Scientist: The target is a bacterial ACT domain-containing protein: MNRVEIRSGFASARIGGLSGDVQKERLKVLKPVYDSEISFDFLKFAADGMSFVVASDMREKLESVLRGLGVEFEVKGDRAVLSVHAVNMRDEEGLVAKVVSQVIESGANIEHLGEMHDRLLMLMGESGAAKAKAMLLAAYPEAEA

The starting minibinder is: DREYRRRFRRAMKTILELLEEVIEEAEENEDDEDEKEELEELWEAAEELVQFFFFRPFVEEFR

Colleague: All structures and effects on binding here come from computer predictions, not from measurements.

Scientist: What does mutating the binder's Val59 to Ile do?

Colleague: It is predicted to be neutral. Val59, on the second helix, only grazes the target's Arg119. The larger Ile rests against it more fully, but with no evident benefit, so the working design keeps Val.

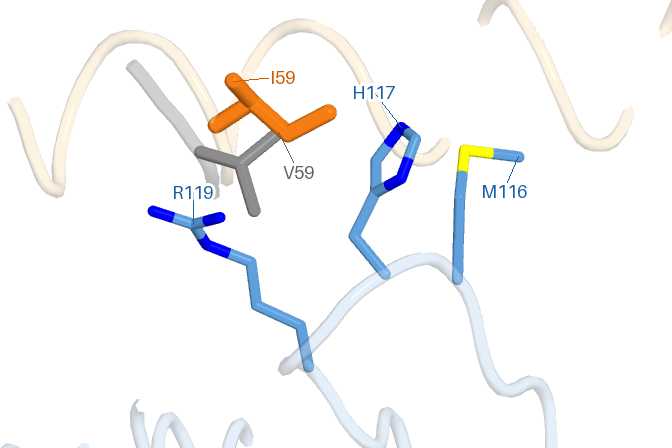
Val59 to Ile near target Met116, His117 and Arg119, with the old side chain gray, the new one orange and target residues blue. Dashes in these pictures mark polar contacts in a single prediction; the text goes by what most predictions agree on, which may be fewer bonds.

Scientist: And Phe62 to Ser?

Colleague: Computed binding goes up, and this becomes the working design. Neither residue, at the end of the second helix, touches the target consistently, so contacts don't explain the gain. Replacing an unused hydrophobic ring with a small polar group may suit that end.

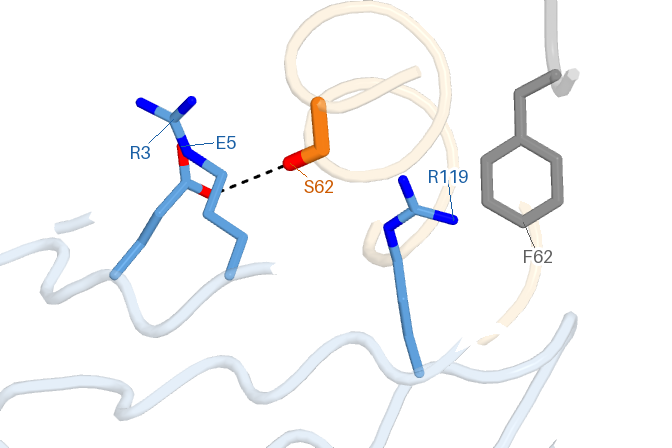
Phe62 to Ser near target Arg3, Glu5 and Arg119, with the old binder overlaid on the new pose.

Scientist: What about Arg9 to Lys, Lys13 to Met and Val59 to Arg together?

Colleague: They are predicted to be strongly deleterious, and the binder can no longer be placed reliably. In the working design, first-helix Arg9 and Lys13 both lie against the target's Tyr34, with Arg9 also hydrogen bonding to its backbone. Lys may not reproduce that bond, and Arg59 could repel the target's Arg119. These possibilities can't be separated, and the variant is dropped.

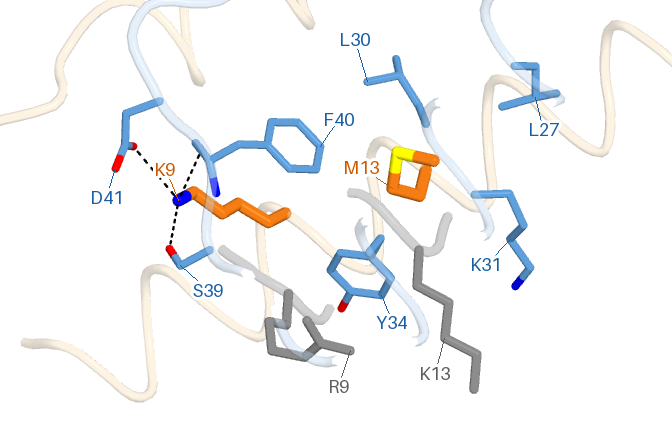
Arg9 to Lys and Lys13 to Met around target Lys31, Tyr34 and Phe40.

Scientist: How do Gln51 to Ala, Val59 to Leu and Arg63 to Gln fare?

Colleague: The modelled interaction gets weaker, so none is kept. Gln51, on the second helix, hydrogen bonds to the backbone of the target's Glu115 and touches Met116. Ala loses the bond and hardly reaches Met116, a plausible cause. Leu59 still meets the target's Arg119, and position 63 has no lasting contact either way.

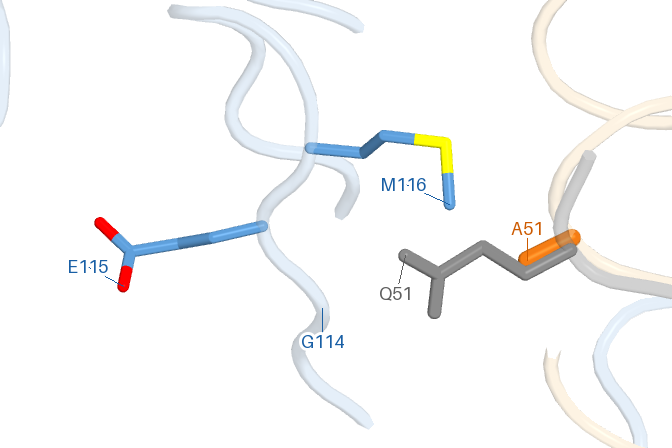
Gln51 to Ala beside target Gly114, Glu115 and Met116.

Scientist: Suppose we make Gln51 to Phe, Phe55 to Val and Phe58 to Thr.

Colleague: The predicted effect is positive, and all three enter the working design. Phe51 trades the hydrogen bond for a broad fit against the target's Phe42, Gly114, Glu115, Met116 and Leu121, much of which Phe55 previously covered. The smaller Val55 stays against Met116, Arg119 and Leu121, while Thr58 gives up the old ring's contacts. An aromatic ring may fill this largely hydrophobic patch better from position 51, though no mutation is tested alone.

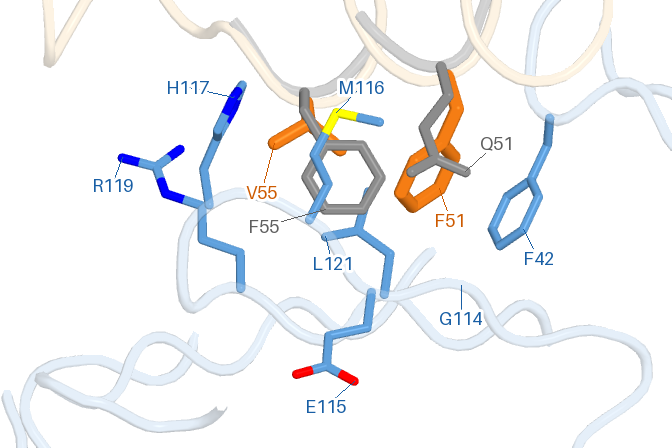
Phe55 to Val and Gln51 to Phe among target Phe42, Met116, Arg119 and Leu121.

Scientist: What happens with Arg5 to Phe, Met12 to Tyr and Glu47 to Trp?

Colleague: Computed binding falls sharply, with no dependable arrangement of the complex, and we discard them. In the working design, Arg5 just brushes the target's Ser39, Met12 lies against Tyr34 and Phe40, and second-helix Glu47 hydrogen bonds to the Phe45 backbone. Rigid rings may crowd these sites, and Trp cannot accept that hydrogen bond as a carboxylate does.

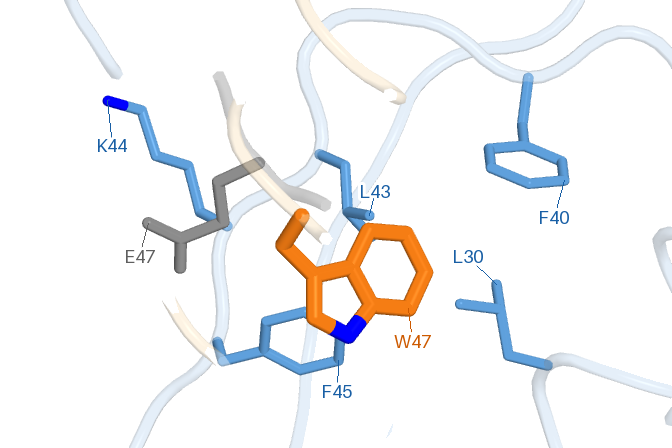
Glu47 to Trp near target Leu43, Lys44 and Phe45, with the variant overlaid on the earlier pose.

Scientist: And Arg9 to Trp, Leu16 to Tyr and Phe51 to Ala?

Colleague: This set is predicted to weaken binding greatly, and is rejected. The binder's placement becomes uncertain, so only the old contacts offer clues. Arg9 and Leu16 both meet the target's Tyr34, where bulky rings might not fit, and Ala51 would leave the patch around the target's Phe42 and Leu121 largely unfilled.

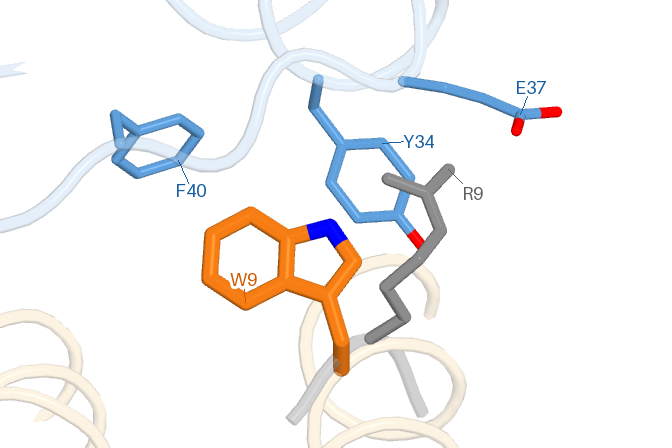
Arg9 to Trp near target Tyr34, Glu37 and Phe40, with the variant overlaid on the earlier pose.

Scientist: What comes of Leu16 to Ile, Trp43 to Phe and Pro57 to Ala?

Colleague: The modelled interaction gets stronger, making this the working design. Ile16 keeps the target's Leu30 and Tyr34 and adds Lys31, which also gains a salt bridge from the binder's Glu20. Phe43 loses Trp's hydrogen bond to the target's Gln23 and its Leu27 contact, but stays against Gln23, Arg26 and Phe45. Ala57 has little target contact, though removing a proline may steady the second helix. The credit belongs to the set.

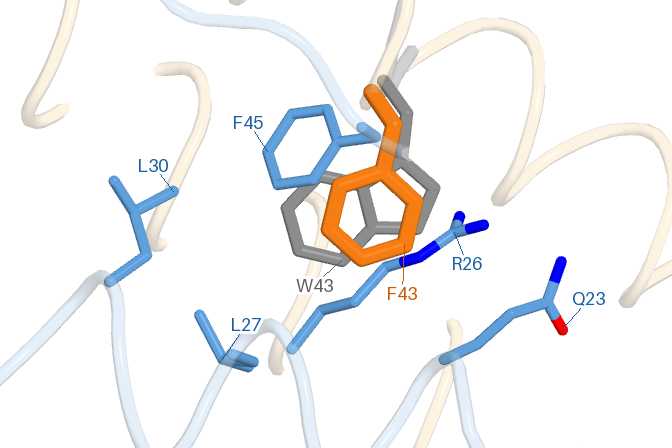
Trp43 to Phe among target Gln23, Arg26, Leu27 and Phe45.

Scientist: How about Arg5 to Asn, Val50 to Ala and Val59 to Ile?

Colleague: The predicted effect is strongly negative, so we leave them out. By now first-helix Arg5 forms a salt bridge with the target's Glu37 and hydrogen bonds to its backbone and to Ser39. The short, neutral Asn loses those bonds. Ala50 scarcely reaches the target's Phe40, Asp41 and Leu43, where Val sits snugly. Both losses are likelier causes than Ile59, which was neutral earlier.

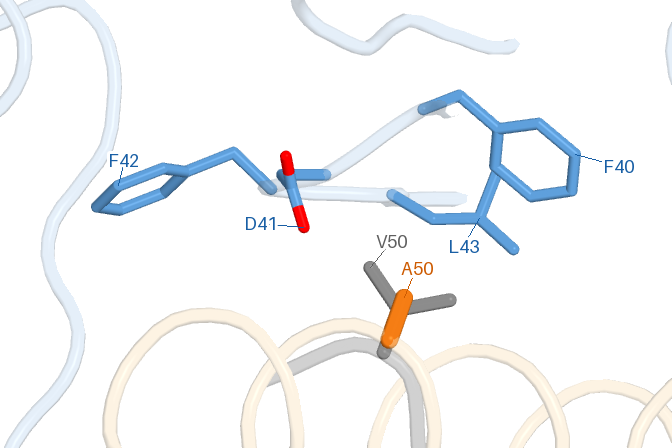
Val50 to Ala against target Phe40, Asp41 and Leu43.

Scientist: What does Phe54 to Ala do alone?

Colleague: Computed binding goes down steeply, and Phe stays. From the second helix, its ring nestles among the target's Arg7, Phe10, Asp41, Phe42, Val81 and Leu121. Ala retains only Asp41, and the binder's Thr58 also loses a hydrogen bond to the target's Arg7. As the sole mutation, it points to Phe54 as an anchor, probably because the ring fills a mostly hydrophobic pocket.

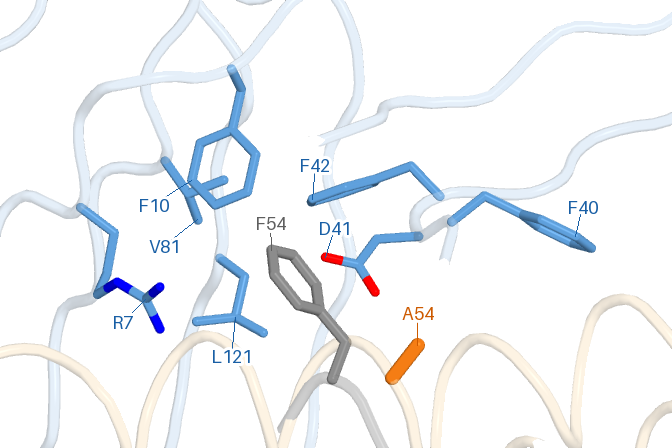
Phe54 to Ala among target Phe10, Asp41, Phe42, Val81 and Leu121.

Scientist: And Arg9 to Gln, Leu19 to Phe and Val59 to Phe?

Colleague: Together they are predicted to be highly deleterious and aren't adopted. Gln9 stays by the target's Tyr34 but loses the side-chain bond to its backbone and the contact with Glu37. Phe19 still meets the target's Leu27, while the binder's Ile16 and Ile23 lose contact with that target helix's Leu30 and Leu27, respectively. Phe59 leaves the target's Arg119 for a wider surface including Val81 and Leu121, which apparently doesn't compensate for the first helix's losses.

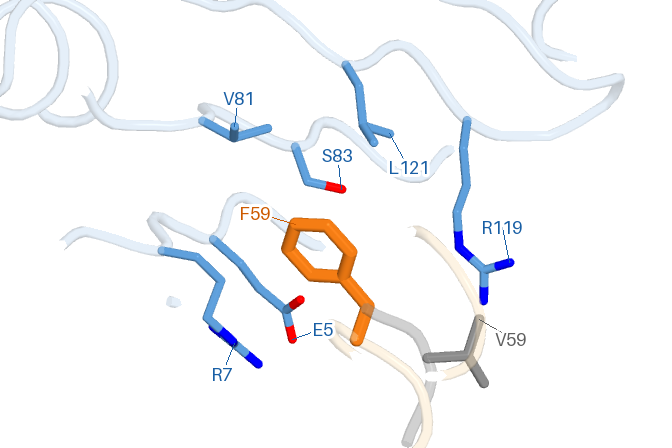
Val59 to Phe near target Arg7, Val81, Arg119 and Leu121.

Scientist: What about Glu40 to Tyr, Glu47 to Lys and Glu48 to Asp?

Colleague: The modelled interaction gets much weaker, with no trustworthy pose, and the glutamates stay. On the second helix, Glu40 forms a salt bridge with the target's Arg26 and a hydrogen bond with Gln23. Tyr removes that charge, while Lys47 would put a positive charge by the target's Lys44 and forfeit the bond to the Phae45 backbone. Glu48 has only slight contact, so the other two are the stronger suspects.

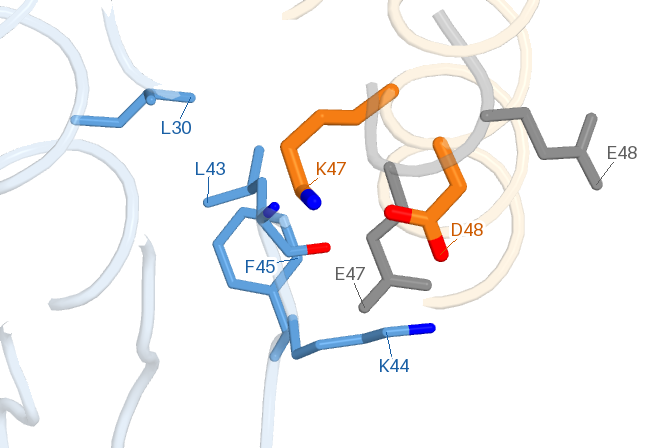
Glu47 to Lys and Glu48 to Asp near target Leu43, Lys44 and Phe45, with the variant overlaid on the earlier pose.

Scientist: How does Lys36 to Gln fare?

Colleague: It is predicted to weaken binding, so Lys remains. Early in the second helix, both residues hydrogen bond through their backbone to the target's Gln23, but only Lys also lies against it. Its longer side chain may help seat the helix, since contacts from the binder's distant Phe52, Val59 and Ser62 disappear too.

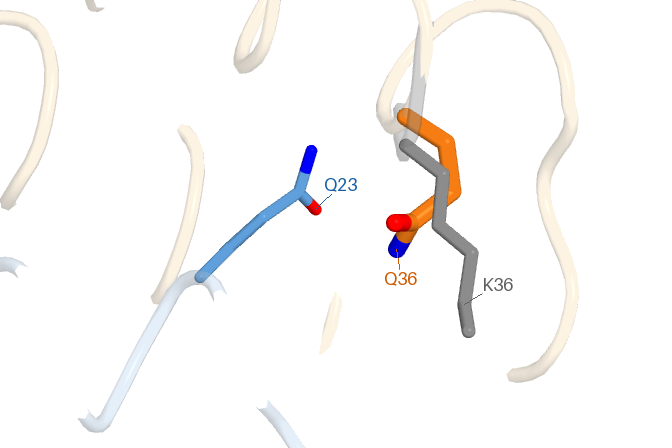
Lys36 to Gln beside target Gln23.

Scientist: Suppose we combine Arg5 to Tyr, Arg9 to His and Phe43 to Ile.

Colleague: Computed binding drops a long way, the complex becomes uncertain, and we set them aside. Tyr and His lack the charged, flexible reach that the arginines use around the target's Glu37 and Tyr34. Branched Ile may also cover the target's Arg26 and Phe45 less well than a flat ring.

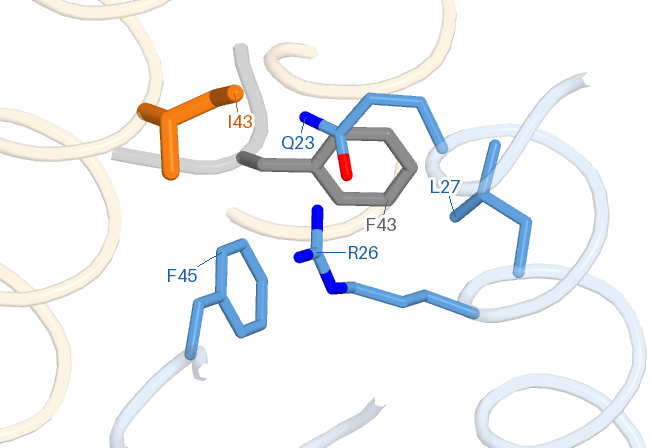
Phe43 to Ile among target Gln23, Arg26 and Phe45.

Scientist: And Glu33 to Lys, Ala45 to Leu and Val59 to Ile?

Colleague: These are predicted to be beneficial and join the working design. Second-helix positions 33 and 45 have no persistent target contact before or after, and Ile59 meets the target's Arg119 as Val does. The contacts leave the gain unexplained, although an effect on the binder's own fold is possible.

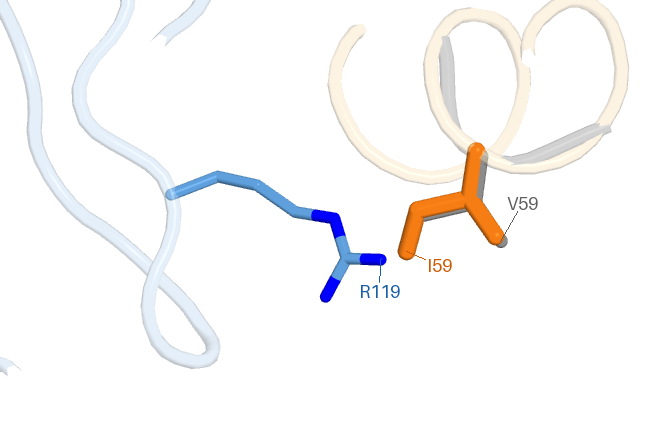
Val59 to Ile beside target Arg119.

Scientist: What does Phe52 to Tyr do?

Colleague: Computed binding is essentially unchanged, and we keep Phe. Both rings lie against the target's Met116, though Tyr loses His117. This second-helix position seems to tolerate a hydroxyl without profiting from it.

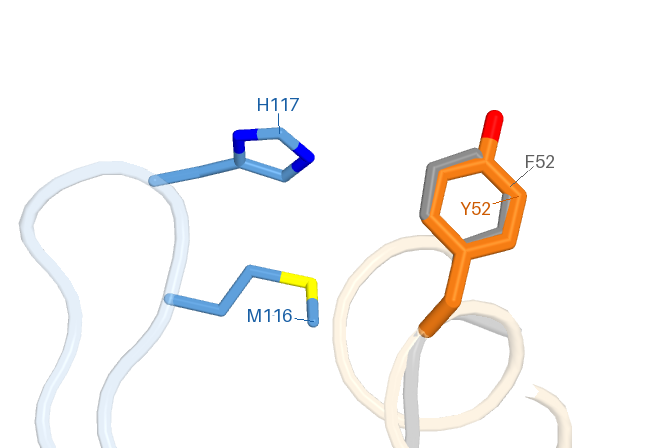
Phe52 to Tyr beside target Met116 and His117.

Scientist: How about Lys36 to Arg, Phe43 to Ser and Phe52 to Met?

Colleague: The predicted effect is very negative, and they are dropped. Arg36 loses hold of the target's Gln23, and Met52 keeps Met116 but not His117. Ser43 gains a hydrogen bond to the target's Gln23 and still touches Phe45, but loses Arg26, probably a poor trade for the ring. The binder's Arg5 also loses its bonds to the target's Glu37 and Ser39.

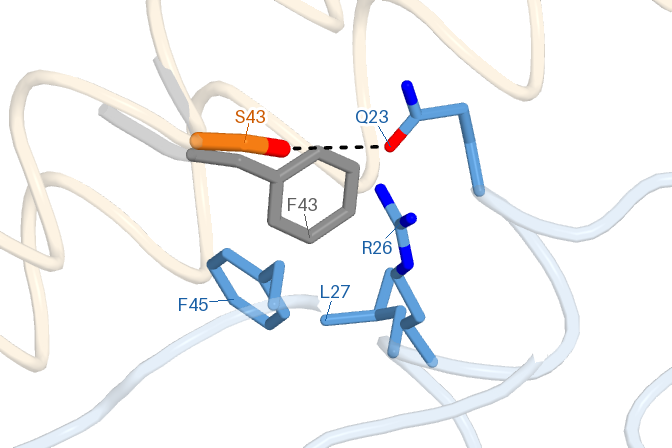
Phe43 to Ser among target Gln23, Arg26 and Phe45.

Scientist: And Leu19 to Trp, Glu47 to Gln and Ser62 to Asn?

Colleague: The modelled interaction gets weaker, so the working design stands. Trp19 reaches beyond the target's Leu27 to Leu30 and Phe45. Gln47 preserves the bond to the target's Phe45 backbone, and Asn62 keeps Ser's bond to Glu5. However, the binder's Arg5 and Arg9 lose their salt bridges to the target's Glu37. Trp may shift the first helix, or position 47 may need its charge near the target's Lys44.

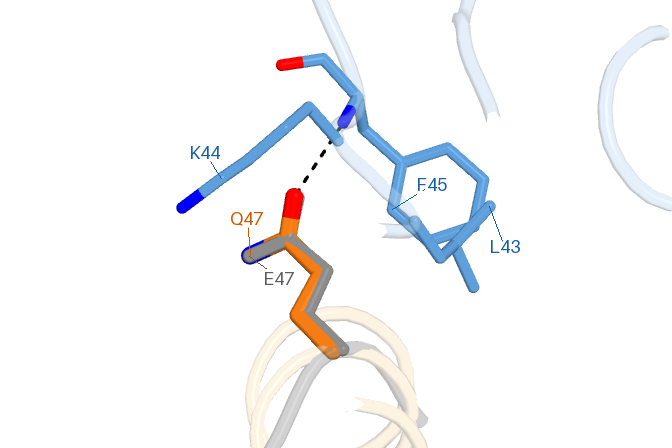
Glu47 to Gln beside target Leu43, Lys44 and Phe45.

Scientist: What comes of Phe8 to Val, Glu20 to Asp and Phe51 to Trp?

Colleague: They are predicted to weaken binding severely and are not kept. First-helix Val8 no longer reaches the target's Phe40, and Asp20 keeps the Lys31 salt bridge but fits less closely. Trp51 touches the same residues as Phe, while the binder's Arg5 loses its bonds to the target's Glu37 and Ser39. A loosened first helix is plausible, though Trp's bulk could contribute.

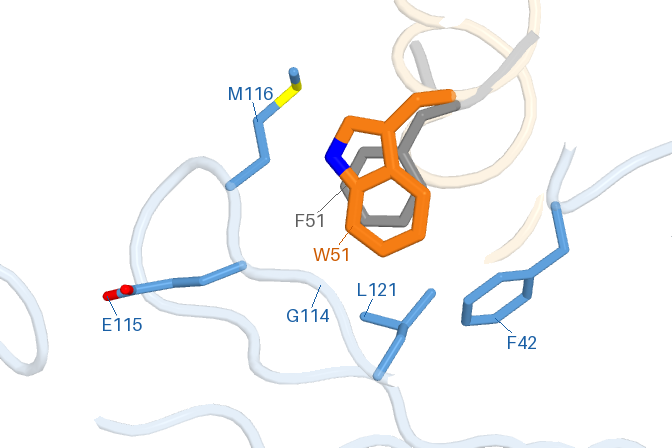
Phe51 to Trp among target Phe42, Glu115, Met116 and Leu121.

Scientist: Which design comes out best overall?

Colleague: It is the working design completed by Glu33 to Lys, Ala45 to Leu and Val59 to Ile, with a confidently modelled interface and far stronger predicted binding than the start: DREYRRRFRRAMKTIIELLEEVIEEAEENEDDKDEKEELEELFELAEELVFFFFVRATIEESR

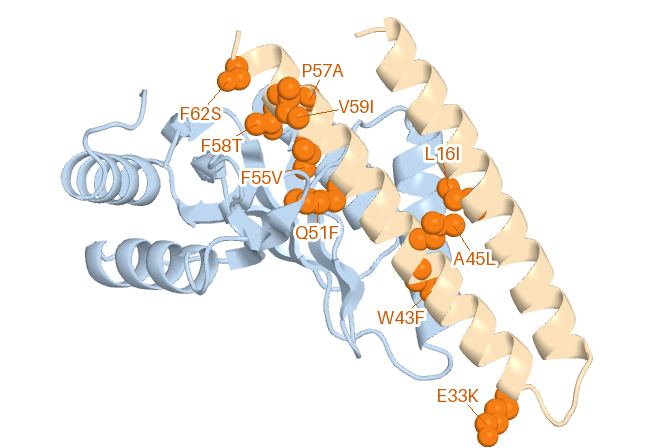
The final complex, with the target pale blue, the binder pale orange and side chains that differ from the start as orange spheres.

Scientist: What does this target want from a binder?

Colleague: The predictions favor a hydrophobic core on the binder's second helix. Phe54 in the pocket by the target's Phe10, Phe42, Val81 and Leu121 has the clearest support, and Lys36 against the target's Gln23 is also backed by a single mutation. Evidence from combinations favors Phe43, Val50 and Phe51, with smaller residues at 55 and 58. On the first helix, Phe8, Met12, Ile16 and Leu19 cover the target's surface from Phe40 to Leu27.

Around that core, they favor complementary charges: binder Arg5 and Arg9 by the target's Glu37, Glu20 by Lys31, Glu40 by Arg26, and Glu47 bonding to the Phe45 backbone. They argue against shrinking the core residues, removing those charges, or adding bulky rings along the first helix, even when a ring adds contacts.